Target, the DUF1667 domain-containing protein from Ellagibacter: MSRRITCIQCPMGCVMNVGFAENGEVTSVEGNSCGRGKKYAQAEAINPVRTVCGTVCARGCLEPVSYRTSAPVPKALAGDVAREAAGLSLCAPIVLGDVICENVCDTGISLIATKSIG
Starting binder, a 74-residue minibinder: SKEKAIRILRRHIEELKNNPGSKYLYNILLEYANLFEEQDDPETTLETMEISFDEQGFNTPETKKLIEEIKKEL

In silico complex, binder last:
């Protein structure tokens, strides 16, 4: 897996390819013209982001509501997102696409219902 | 591996299908099986599942064993 990153550290504006292992670790940086560009690419690559999905119980329902984050969040926050989601007080009906939580973990990102229950 | 994790989870779902007192847990496990299939990061999916179980009261010896089995395969 690789990702293209454009350096903003010098006037050259080098376009670099950053290689990743499956676990998200940076394995290579190619295309940099200077050490500042390499360092910039490595720093940008080490904050992995993920769409977080899970379930929340809804009052009076035999099925949980499934959810996703509306945009990727830092992977390190996934547990905190799940914990905040688990504390929600939801009642049927829930419609697919409903925002069940705004500004989760102070990210400005919402949790979106991925199924209807009701 | 993700495939083994899904296999373990599906086996437990089949066992719950034959146990009439387990309907809500059955539905939750079905949702997580779907999430494991859909998501590219099974470690994050497992973390979310474990936290949801702890916070929502599904923290039984059987579910703890299930989570530990999945952890070993990831």
């Amino acid at each position: 897996m690789s990702r293209r990153i454009t350096c903003i550290q010098c006037p050259m504006g080098c376009v670099m390819n950053v290689g990743f292992a499956e676990n998200g670790e940076v394995t290579s940086v190619e295309g940099n013209s200077c050490g500042r560009g390499k360092k910039y690419a490595q720093a940008e690559a080490i904050n992995p982001v993920r769409t977080v999905c899970g379930t929340v119980c809804a009052r009076g329902c035999l099925e949980p509501v499934s959810y996703r984050t509306s945009a990727p969040v830092p992977k390190a926050l996934a547990g905190d997102v799940a914990r905040e989601a688990a504390g929600l007080s939801l009642c049927a009906p829930i419609v697919l696409g409903d925002v069940i939580c705004e500004n989760v973990c102070d990210t400005g990102i919402s949790l979106i219902a991925t199924k209807s229950i009701g | 591996s993700k495939e083994k994790a899904i296999r373990i989870l599906r086996r437990h779902i089949e066992e719950l299908k034959n146990n009439p007192g387990s309907k809500y847990l059955y539905n939750i496990l079905l949702e997580y099986a779907n999430l494991f299939e859909e998501q590219d990061d099974p470690e994050t999916t497992l973390e979310t599942m474990e936290i949801s179980f702890d916070e929502q009261g599904f923290n039984t010896p059987e579910t703890k064993k299930l989570i530990e089995e999945i952890k070993k395969e990831l």

The structures and the binding effects reported here were all computed by structure-based prediction; none was measured.

The first step tested E43->Y in helix 3 of the binder, taking the starting design as the template. E43 only grazed the target's K75. The short version for E43->Y: likely no change in binding. Y43 made no lasting contact with the target. The glutamate had contributed little at this edge, so there was probably little to lose, and the template was retained.

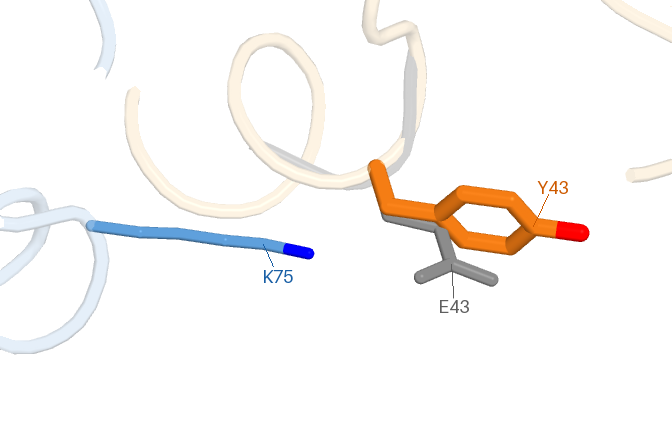
Close-up of E43->Y, with the old side chain in gray, the new one in orange and the target's K75 in blue. The close-ups each come from a single predicted structure, whose polar contacts are dashed; the description keeps to bonds found in a majority of the models.

The next step combined Y32->N in helix 2 with Q56->V in helix 3. Y32 packed against the target's G54 and T55 and hydrogen-bonded to T55, including its backbone. Q56 packed on C57 and A86 and hydrogen-bonded to the backbones of T55 and C57. For the binder carrying Y32->N + Q56->V, association with the target was predicted to be strongly disfavored relative to the template, which stayed in use. N32 kept one hydrogen bond to T55 but none of the packing, and V56 touched only C57. The salt bridge between the binder's E55 and the target's R83 also disappeared. A likely reason is that asparagine has no aromatic ring and valine cannot hydrogen-bond through its side chain, though the two effects were not separated.

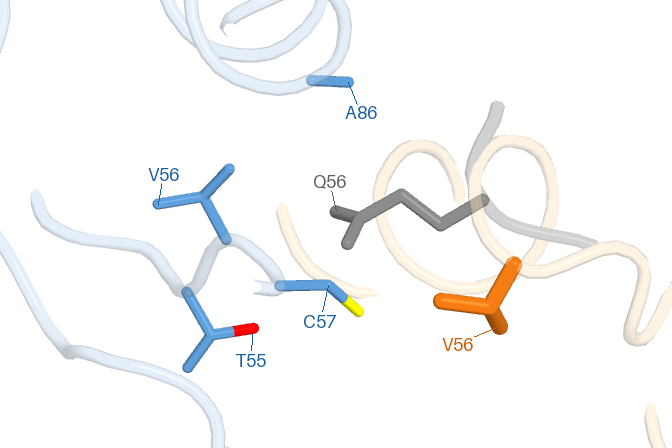
Close-up of Q56->V, with the target's T55, V56, C57 and A86.

I51->L was then made alone. I51, in helix 3, packed on the target's G79, A82 and R83. With this mutation in the binder, predicted binding went down by a large margin, and I51 was restored. L51 still packed on G79 and A82 but no longer on R83, while Q56 lost its hydrogen bond to the T55 backbone and its packing on A86. Leucine is as greasy as isoleucine but branches at a different point, so the shape of the side chain probably mattered here more than its hydrophobicity.

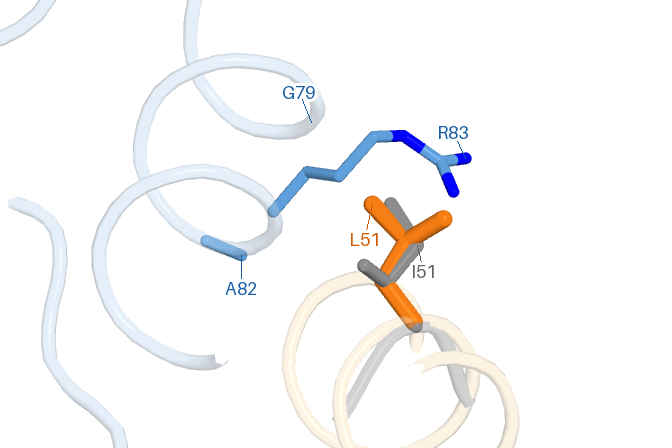
Close-up of I51->L, with the target's G79, A82 and R83.

The following step paired Y24->W in helix 2 with E55->T in helix 3. Y24 packed on the target's C57, C61, L62 and E63. E55 packed on R83 and A86 and formed a salt bridge with R83. Computationally, the binder carrying Y24->W + E55->T bound unfavorably compared with the template, which was left unchanged. W24 packed only on L62, and T55 of the binder only on A86. Threonine carries no charge to pair with R83, which may explain part of the loss; the share due to W24 is unknown.

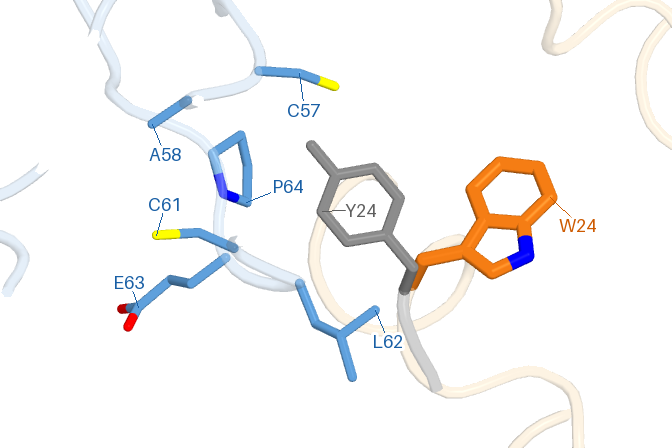
Close-up of Y24->W, with the target's C57, A58, C61, L62, E63 and P64.

L35->W, in helix 2, was tested together with D41->V, in the loop that follows. L35 packed on the target's C53 and G54, and D41 formed salt bridges with R50 and K75. Binding was evaluated for L35->W + D41->V, which was predicted to hurt it severely, so neither mutation was carried forward. The variant could not be placed reliably on the target, and its new contacts are therefore unknown. Tryptophan is much larger than leucine and may have been too bulky for the space beside C53 and G54, but the pair does not show which mutation did the damage.

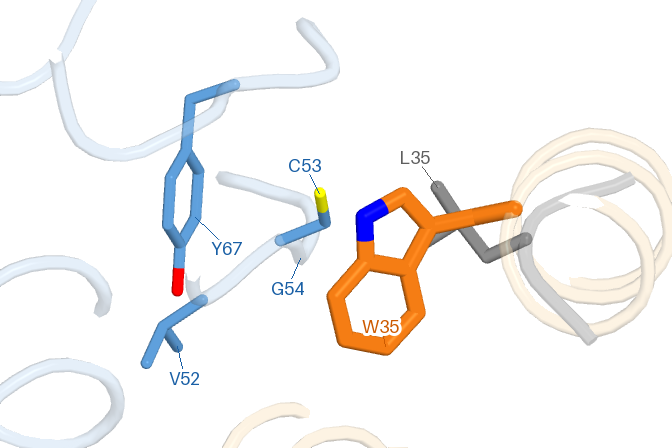
Close-up of L35->W, the variant laid onto the earlier design's pose, with the target's V52, C53, G54 and Y67.

L46->I and T48->N, both in helix 3, came next. L46 had no lasting contact with the target, and T48 packed on A82. The short version for L46->I + T48->N: likely no change, and the template stood. I46 remained out of contact. N48 still packed on A82 and added hydrogen bonds to Y67 and to the backbone of C53. Other contacts were lost, including the D41 salt bridge with K75 and the Q56 hydrogen bond to the T55 backbone. The polar gains from asparagine were probably offset by these losses.

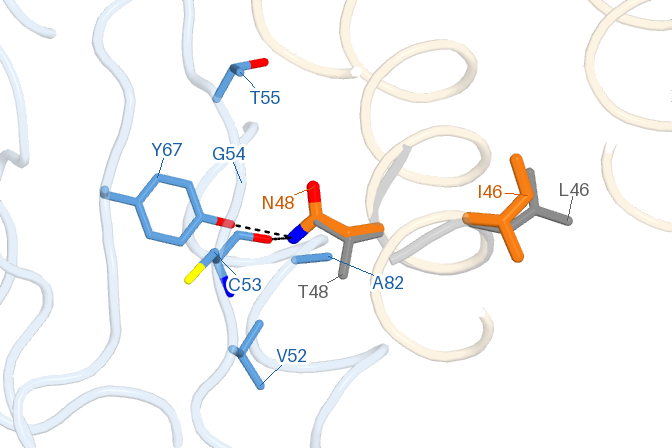
Close-up of T48->N and L46->I, with the target's V52, C53, G54, T55, Y67 and A82.

I28->A in helix 2 was joined to D41->S in the loop. I28 packed on the target's P64, while D41 packed on R50 and held salt bridges with R50 and K75. For the binder carrying I28->A + D41->S, association with the target was predicted to be on par with the template, which was not altered. A28 scarcely reached P64. S41 exchanged the salt bridges for a hydrogen bond to R50, and E55 lost its contact with R83. Elsewhere, Y24 reached P64 and E31 engaged S66. Serine is small and polar, so it could still satisfy R50 without a charge, which may have limited the cost.

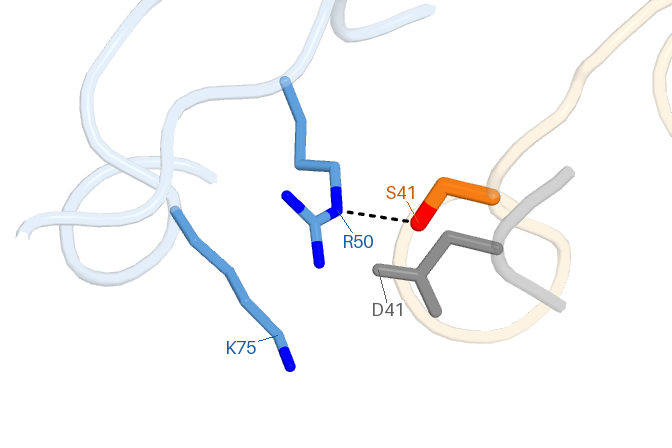
Close-up of D41->S, with the target's R50 and K75.

The next step made I28->V in helix 2 and S52->T in helix 3. I28 packed on the target's P64, and S52 made only slight contact with T55. With both mutations in the binder, predicted binding went up, and both entered the template. V28 still packed on P64, as Y24 now did too. T52 lightly touched T55 and A82, and the Q56 hydrogen bond moved from the T55 backbone to that of A86. Valine is a slightly smaller hydrophobic residue that still suits a proline, but the gain cannot be assigned to either mutation.

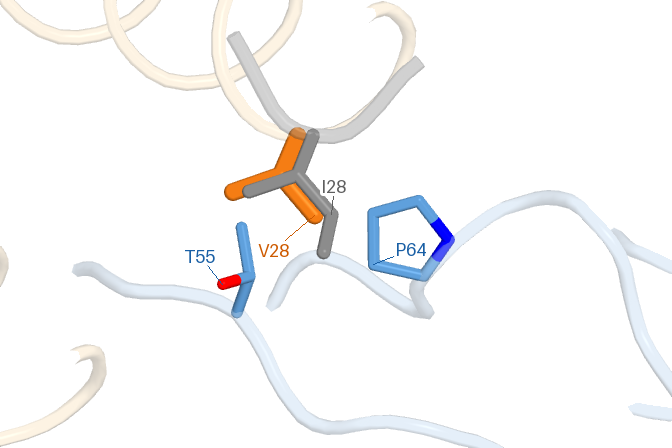
Close-up of I28->V, with the target's T55 and P64.

On this updated template, D41->Y was combined with T48->F. D41 formed salt bridges with the target's R50 and K75, and T48 packed on A82. Computationally, the binder carrying D41->Y + T48->F bound far less favorably than the template, which was kept as it was. No dependable placement emerged, so the new contacts could not be described. Both replacements are large aromatic residues where a smaller side chain had been, and crowding is a plausible cause.

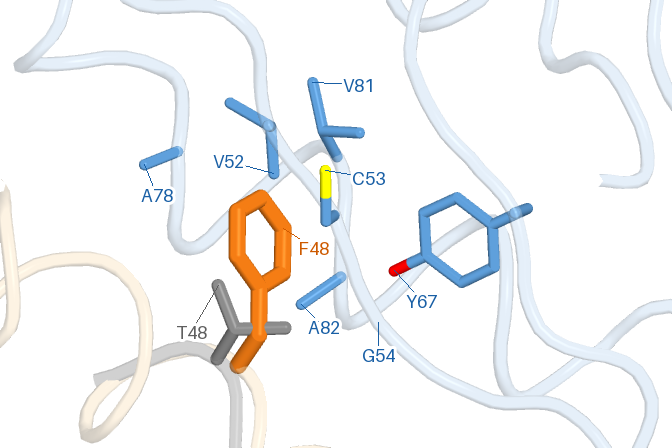
Close-up of T48->F, the variant laid onto the earlier design's pose, with the target's V52, C53, G54, Y67, A78, V81 and A82.

L35->K was made on its own in helix 2, where L35 packed on the target's C53 and G54. Binding was evaluated for L35->K, which was predicted neither to help nor to hurt, and L35 remained in the template. K35 still packed on C53 and G54 and added hydrogen bonds to S66 and to the backbone of G54. The long carbon chain of lysine can pack while its amine bonds to polar groups, which probably made up for the lost hydrophobic side chain.

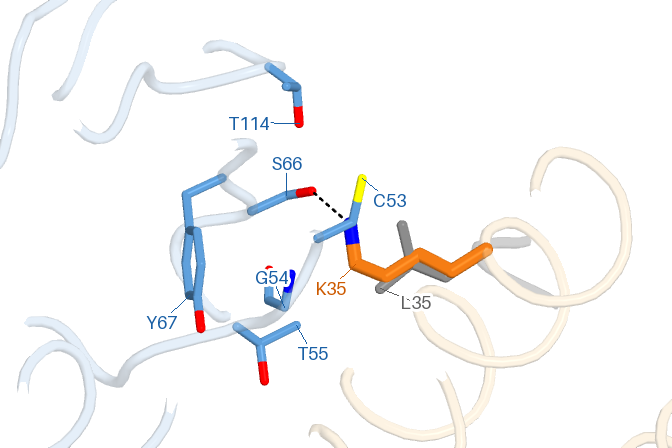
Close-up of L35->K, with the target's C53, G54, T55, S66, Y67 and T114.

Y32->K in helix 2 and I51->A in helix 3 were then made together. Y32 packed on the target's G54 and T55 and hydrogen-bonded to T55; I51 packed on G79, A82 and R83. The short version for Y32->K + I51->A: likely much worse binding, and both residues were restored. K32 kept a hydrogen bond and some packing on T55 but lost G54. A51 touched G79 and R83 but not A82. Lysine has no aromatic ring and alanine offers little hydrophobic surface, so both sites probably packed less well.

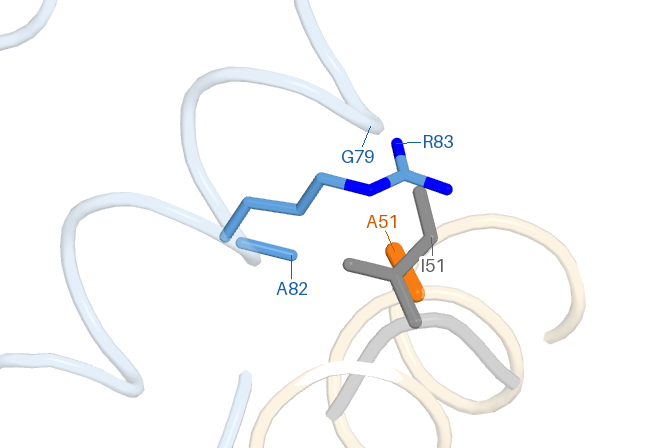
Close-up of I51->A, with the target's G79, A82 and R83.

Another pair in helix 3 followed, I51->Y + Q56->V. I51 packed on the target's G79, A82 and R83. Q56 packed on V56, C57 and A86 of the target and hydrogen-bonded to the A86 backbone. For the binder carrying these mutations, association with the target was predicted to be strongly disfavored relative to the template, which was retained. Y51 packed on the same three residues as I51, whereas the binder's V56 had no lasting contact. The lost amide of Q56 is one likely contributor; the contacts at position 51 do not show whether the larger tyrosine added to the harm.

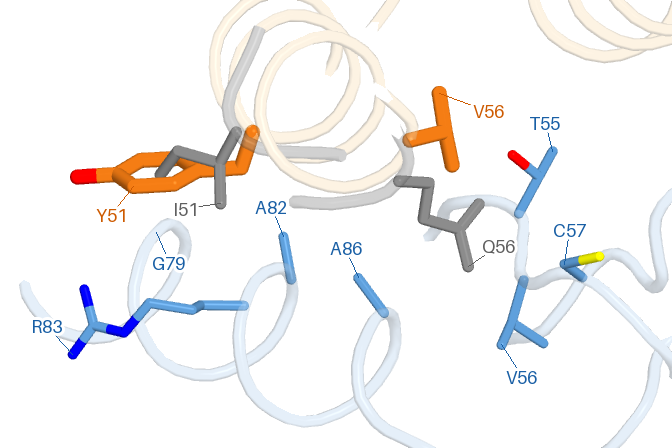
Close-up of I51->Y and Q56->V, with the target's T55, V56, C57, G79, A82, R83 and A86.

Three mutations were made next: E31->G and Y32->Q in helix 2, and E47->L in helix 3. E31 packed on the target's T55, P64 and K115 and formed a salt bridge with K115. Y32 packed on G54 and T55 and hydrogen-bonded to T55, and E47 packed on G79. With all three in the binder, predicted binding went down, and the template was left alone. G31 made no lasting contact, Q32 kept only a hydrogen bond to T55, and L47 still packed on G79. Glycine has no side chain with which to engage K115, and glutamine has no ring to cover G54, so helix 2 probably lost most of its hold here.

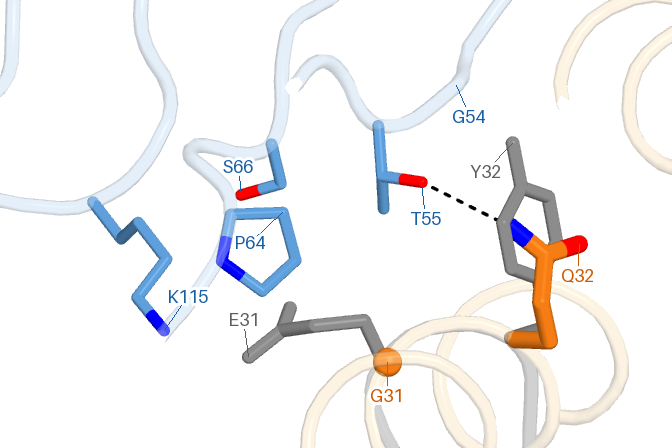
Close-up of E31->G and Y32->Q, with the target's G54, T55, P64, S66 and K115.

Y32->W and L35->I were both placed in helix 2. Y32 packed on the target's G54 and T55 with hydrogen bonds to T55, and L35 packed on C53 and G54. Computationally, the binder carrying Y32->W + L35->I bound favorably compared with the template, and both mutations were carried forward. W32 kept the packing and a hydrogen bond to T55 but not the one to its backbone. I35 packed as leucine had, and Q39 gained a hydrogen bond to the T51 backbone. The larger aromatic surface of tryptophan may have helped, although the two mutations were not tested apart.

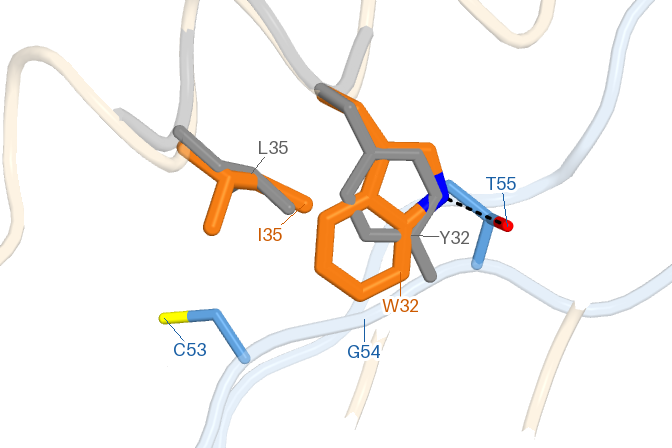
Close-up of Y32->W and L35->I, with the target's C53, G54 and T55.

F58->L was a single mutation in the loop after helix 3, where F58 only brushed the target's C57. Binding was evaluated for F58->L, which was predicted to help, and L58 joined the template. L58 had no lasting contact, and Q56 no longer packed on C57. The contacts do not explain the gain.

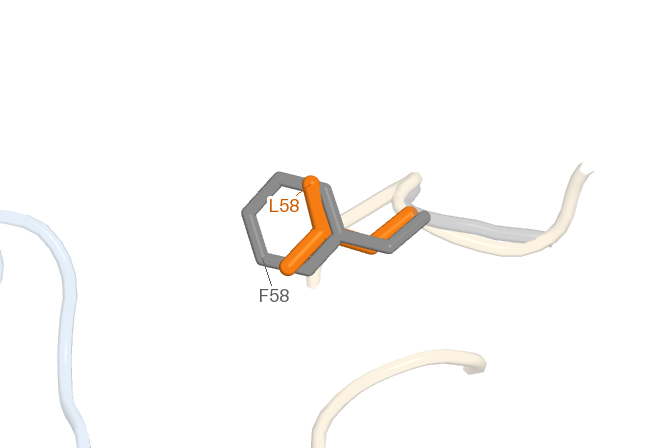
Close-up of F58->L, the old binder laid onto the new pose, with no target residue close enough to be drawn.

E31->Y in helix 2 was combined with Q39->F in the loop. E31 packed on the target's T55 and K115 and formed a salt bridge with K115, while Q39 packed on C53. The short version for E31->Y + Q39->F: likely much worse binding, and neither was adopted. Y31 packed on T55, P64, S66 and K115 and hydrogen-bonded to K115, and F39 packed on T51 and C53. These contacts are more numerous than before and do not account for the loss; strain from two bulky rings is only a possibility.

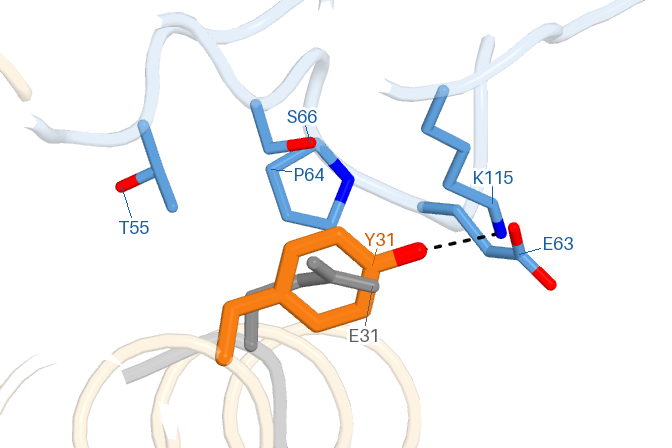
Close-up of E31->Y, with the target's T55, E63, P64, S66 and K115.

K4->R, E15->K and L16->I were made together in helix 1, where none of the three residues had lasting contact with the target. For the binder carrying them, association with the target was predicted to be favored over the template, and all three were carried forward. The new side chains did not touch the target either. Q56 regained its packing on C57 and lost that on the target's V56. These small shifts do not explain the improvement, which may have arisen within the binder itself.

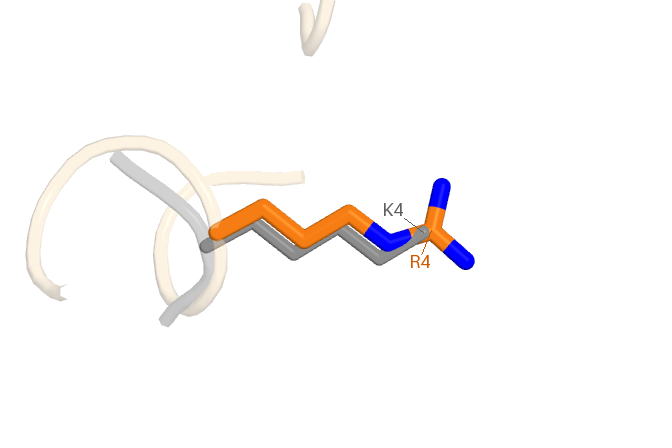
Close-up of K4->R, with no target residue close enough to be drawn.

E31->R was then tested alone in helix 2. E31 packed on the target's T55 and K115 and formed a salt bridge with K115. With this mutation in the binder, predicted binding stayed put, and E31 was retained. R31 still packed on T55 and K115, although its positive charge lay close to that of K115. The retained packing probably offset the lost charge pairing.

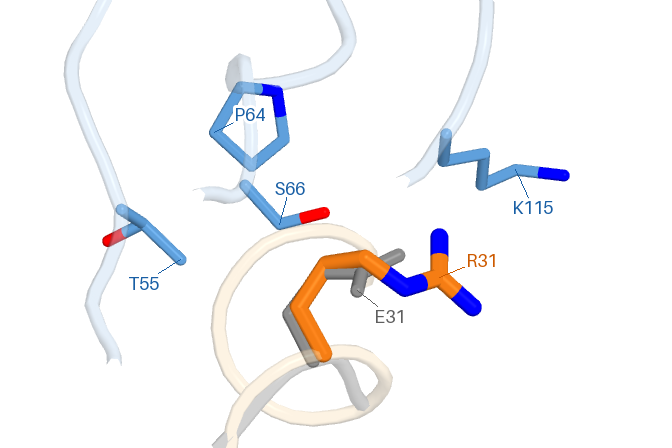
Close-up of E31->R, with the target's T55, P64, S66 and K115.

The overall best design was therefore the template carrying K4->R, E15->K, L16->I, I28->V, Y32->W, L35->I, S52->T and F58->L. It was predicted to bind far better than the starting binder.

Best design: SKERAIRILRRHIEKIKNNPGSKYLYNVLLEWANIFEEQDDPETTLETMEITFDEQGLNTPETKKLIEEIKKEL

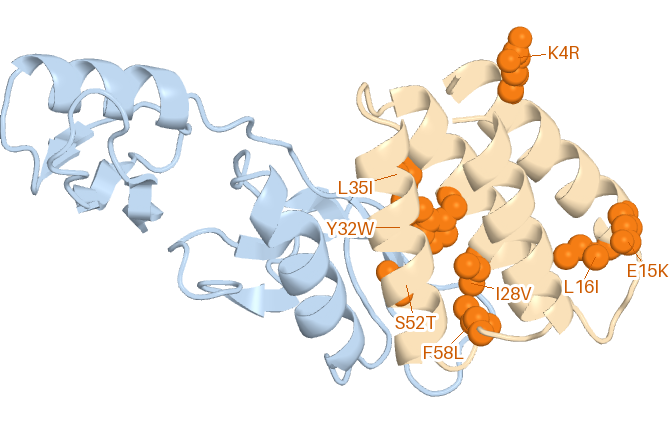
The whole final complex, with the target in pale blue, the binder in pale orange and the side chains that differ from the start as orange spheres.

Taken together, the predictions favored a binder that holds this target with two helices. On helix 2, position 32 called for a large aromatic residue against G54 and T55: tryptophan was in a favored pair, while asparagine, lysine and glutamine appeared only in disfavored combinations. Position 35 accepted isoleucine, leucine or lysine beside C53 and G54, but tryptophan there belonged to a failed pair. Position 28 suited a modest hydrophobic residue near P64, with some tolerance for alanine. At position 31, glutamate paired with K115, yet arginine was predicted to do equally well, so that salt bridge appeared helpful rather than essential.

On helix 3, isoleucine at position 51 was the clearest requirement. Leucine alone was strongly disfavored, and alanine and tyrosine each appeared in strongly disfavored pairs. Glutamine at position 56 was best kept for its hydrogen bonds to the target's backbone, since both pairs containing valine fared badly. Glutamate at position 55 suited R83, though its replacement was tested only alongside Y24->W. Position 48 tolerated a small polar residue near A82, whereas phenylalanine was part of a failed pair. In the loop, position 41 favored aspartate or serine near R50; valine and tyrosine appeared only in failed pairs.

The predictions therefore advise against bulky aromatics at positions 35, 41 and 48, and against giving up the shape of I51 or the amide of Q56. They also suggest that gains can come from positions with little or no target contact, such as 58 and those in helix 1, for reasons the contacts do not reveal.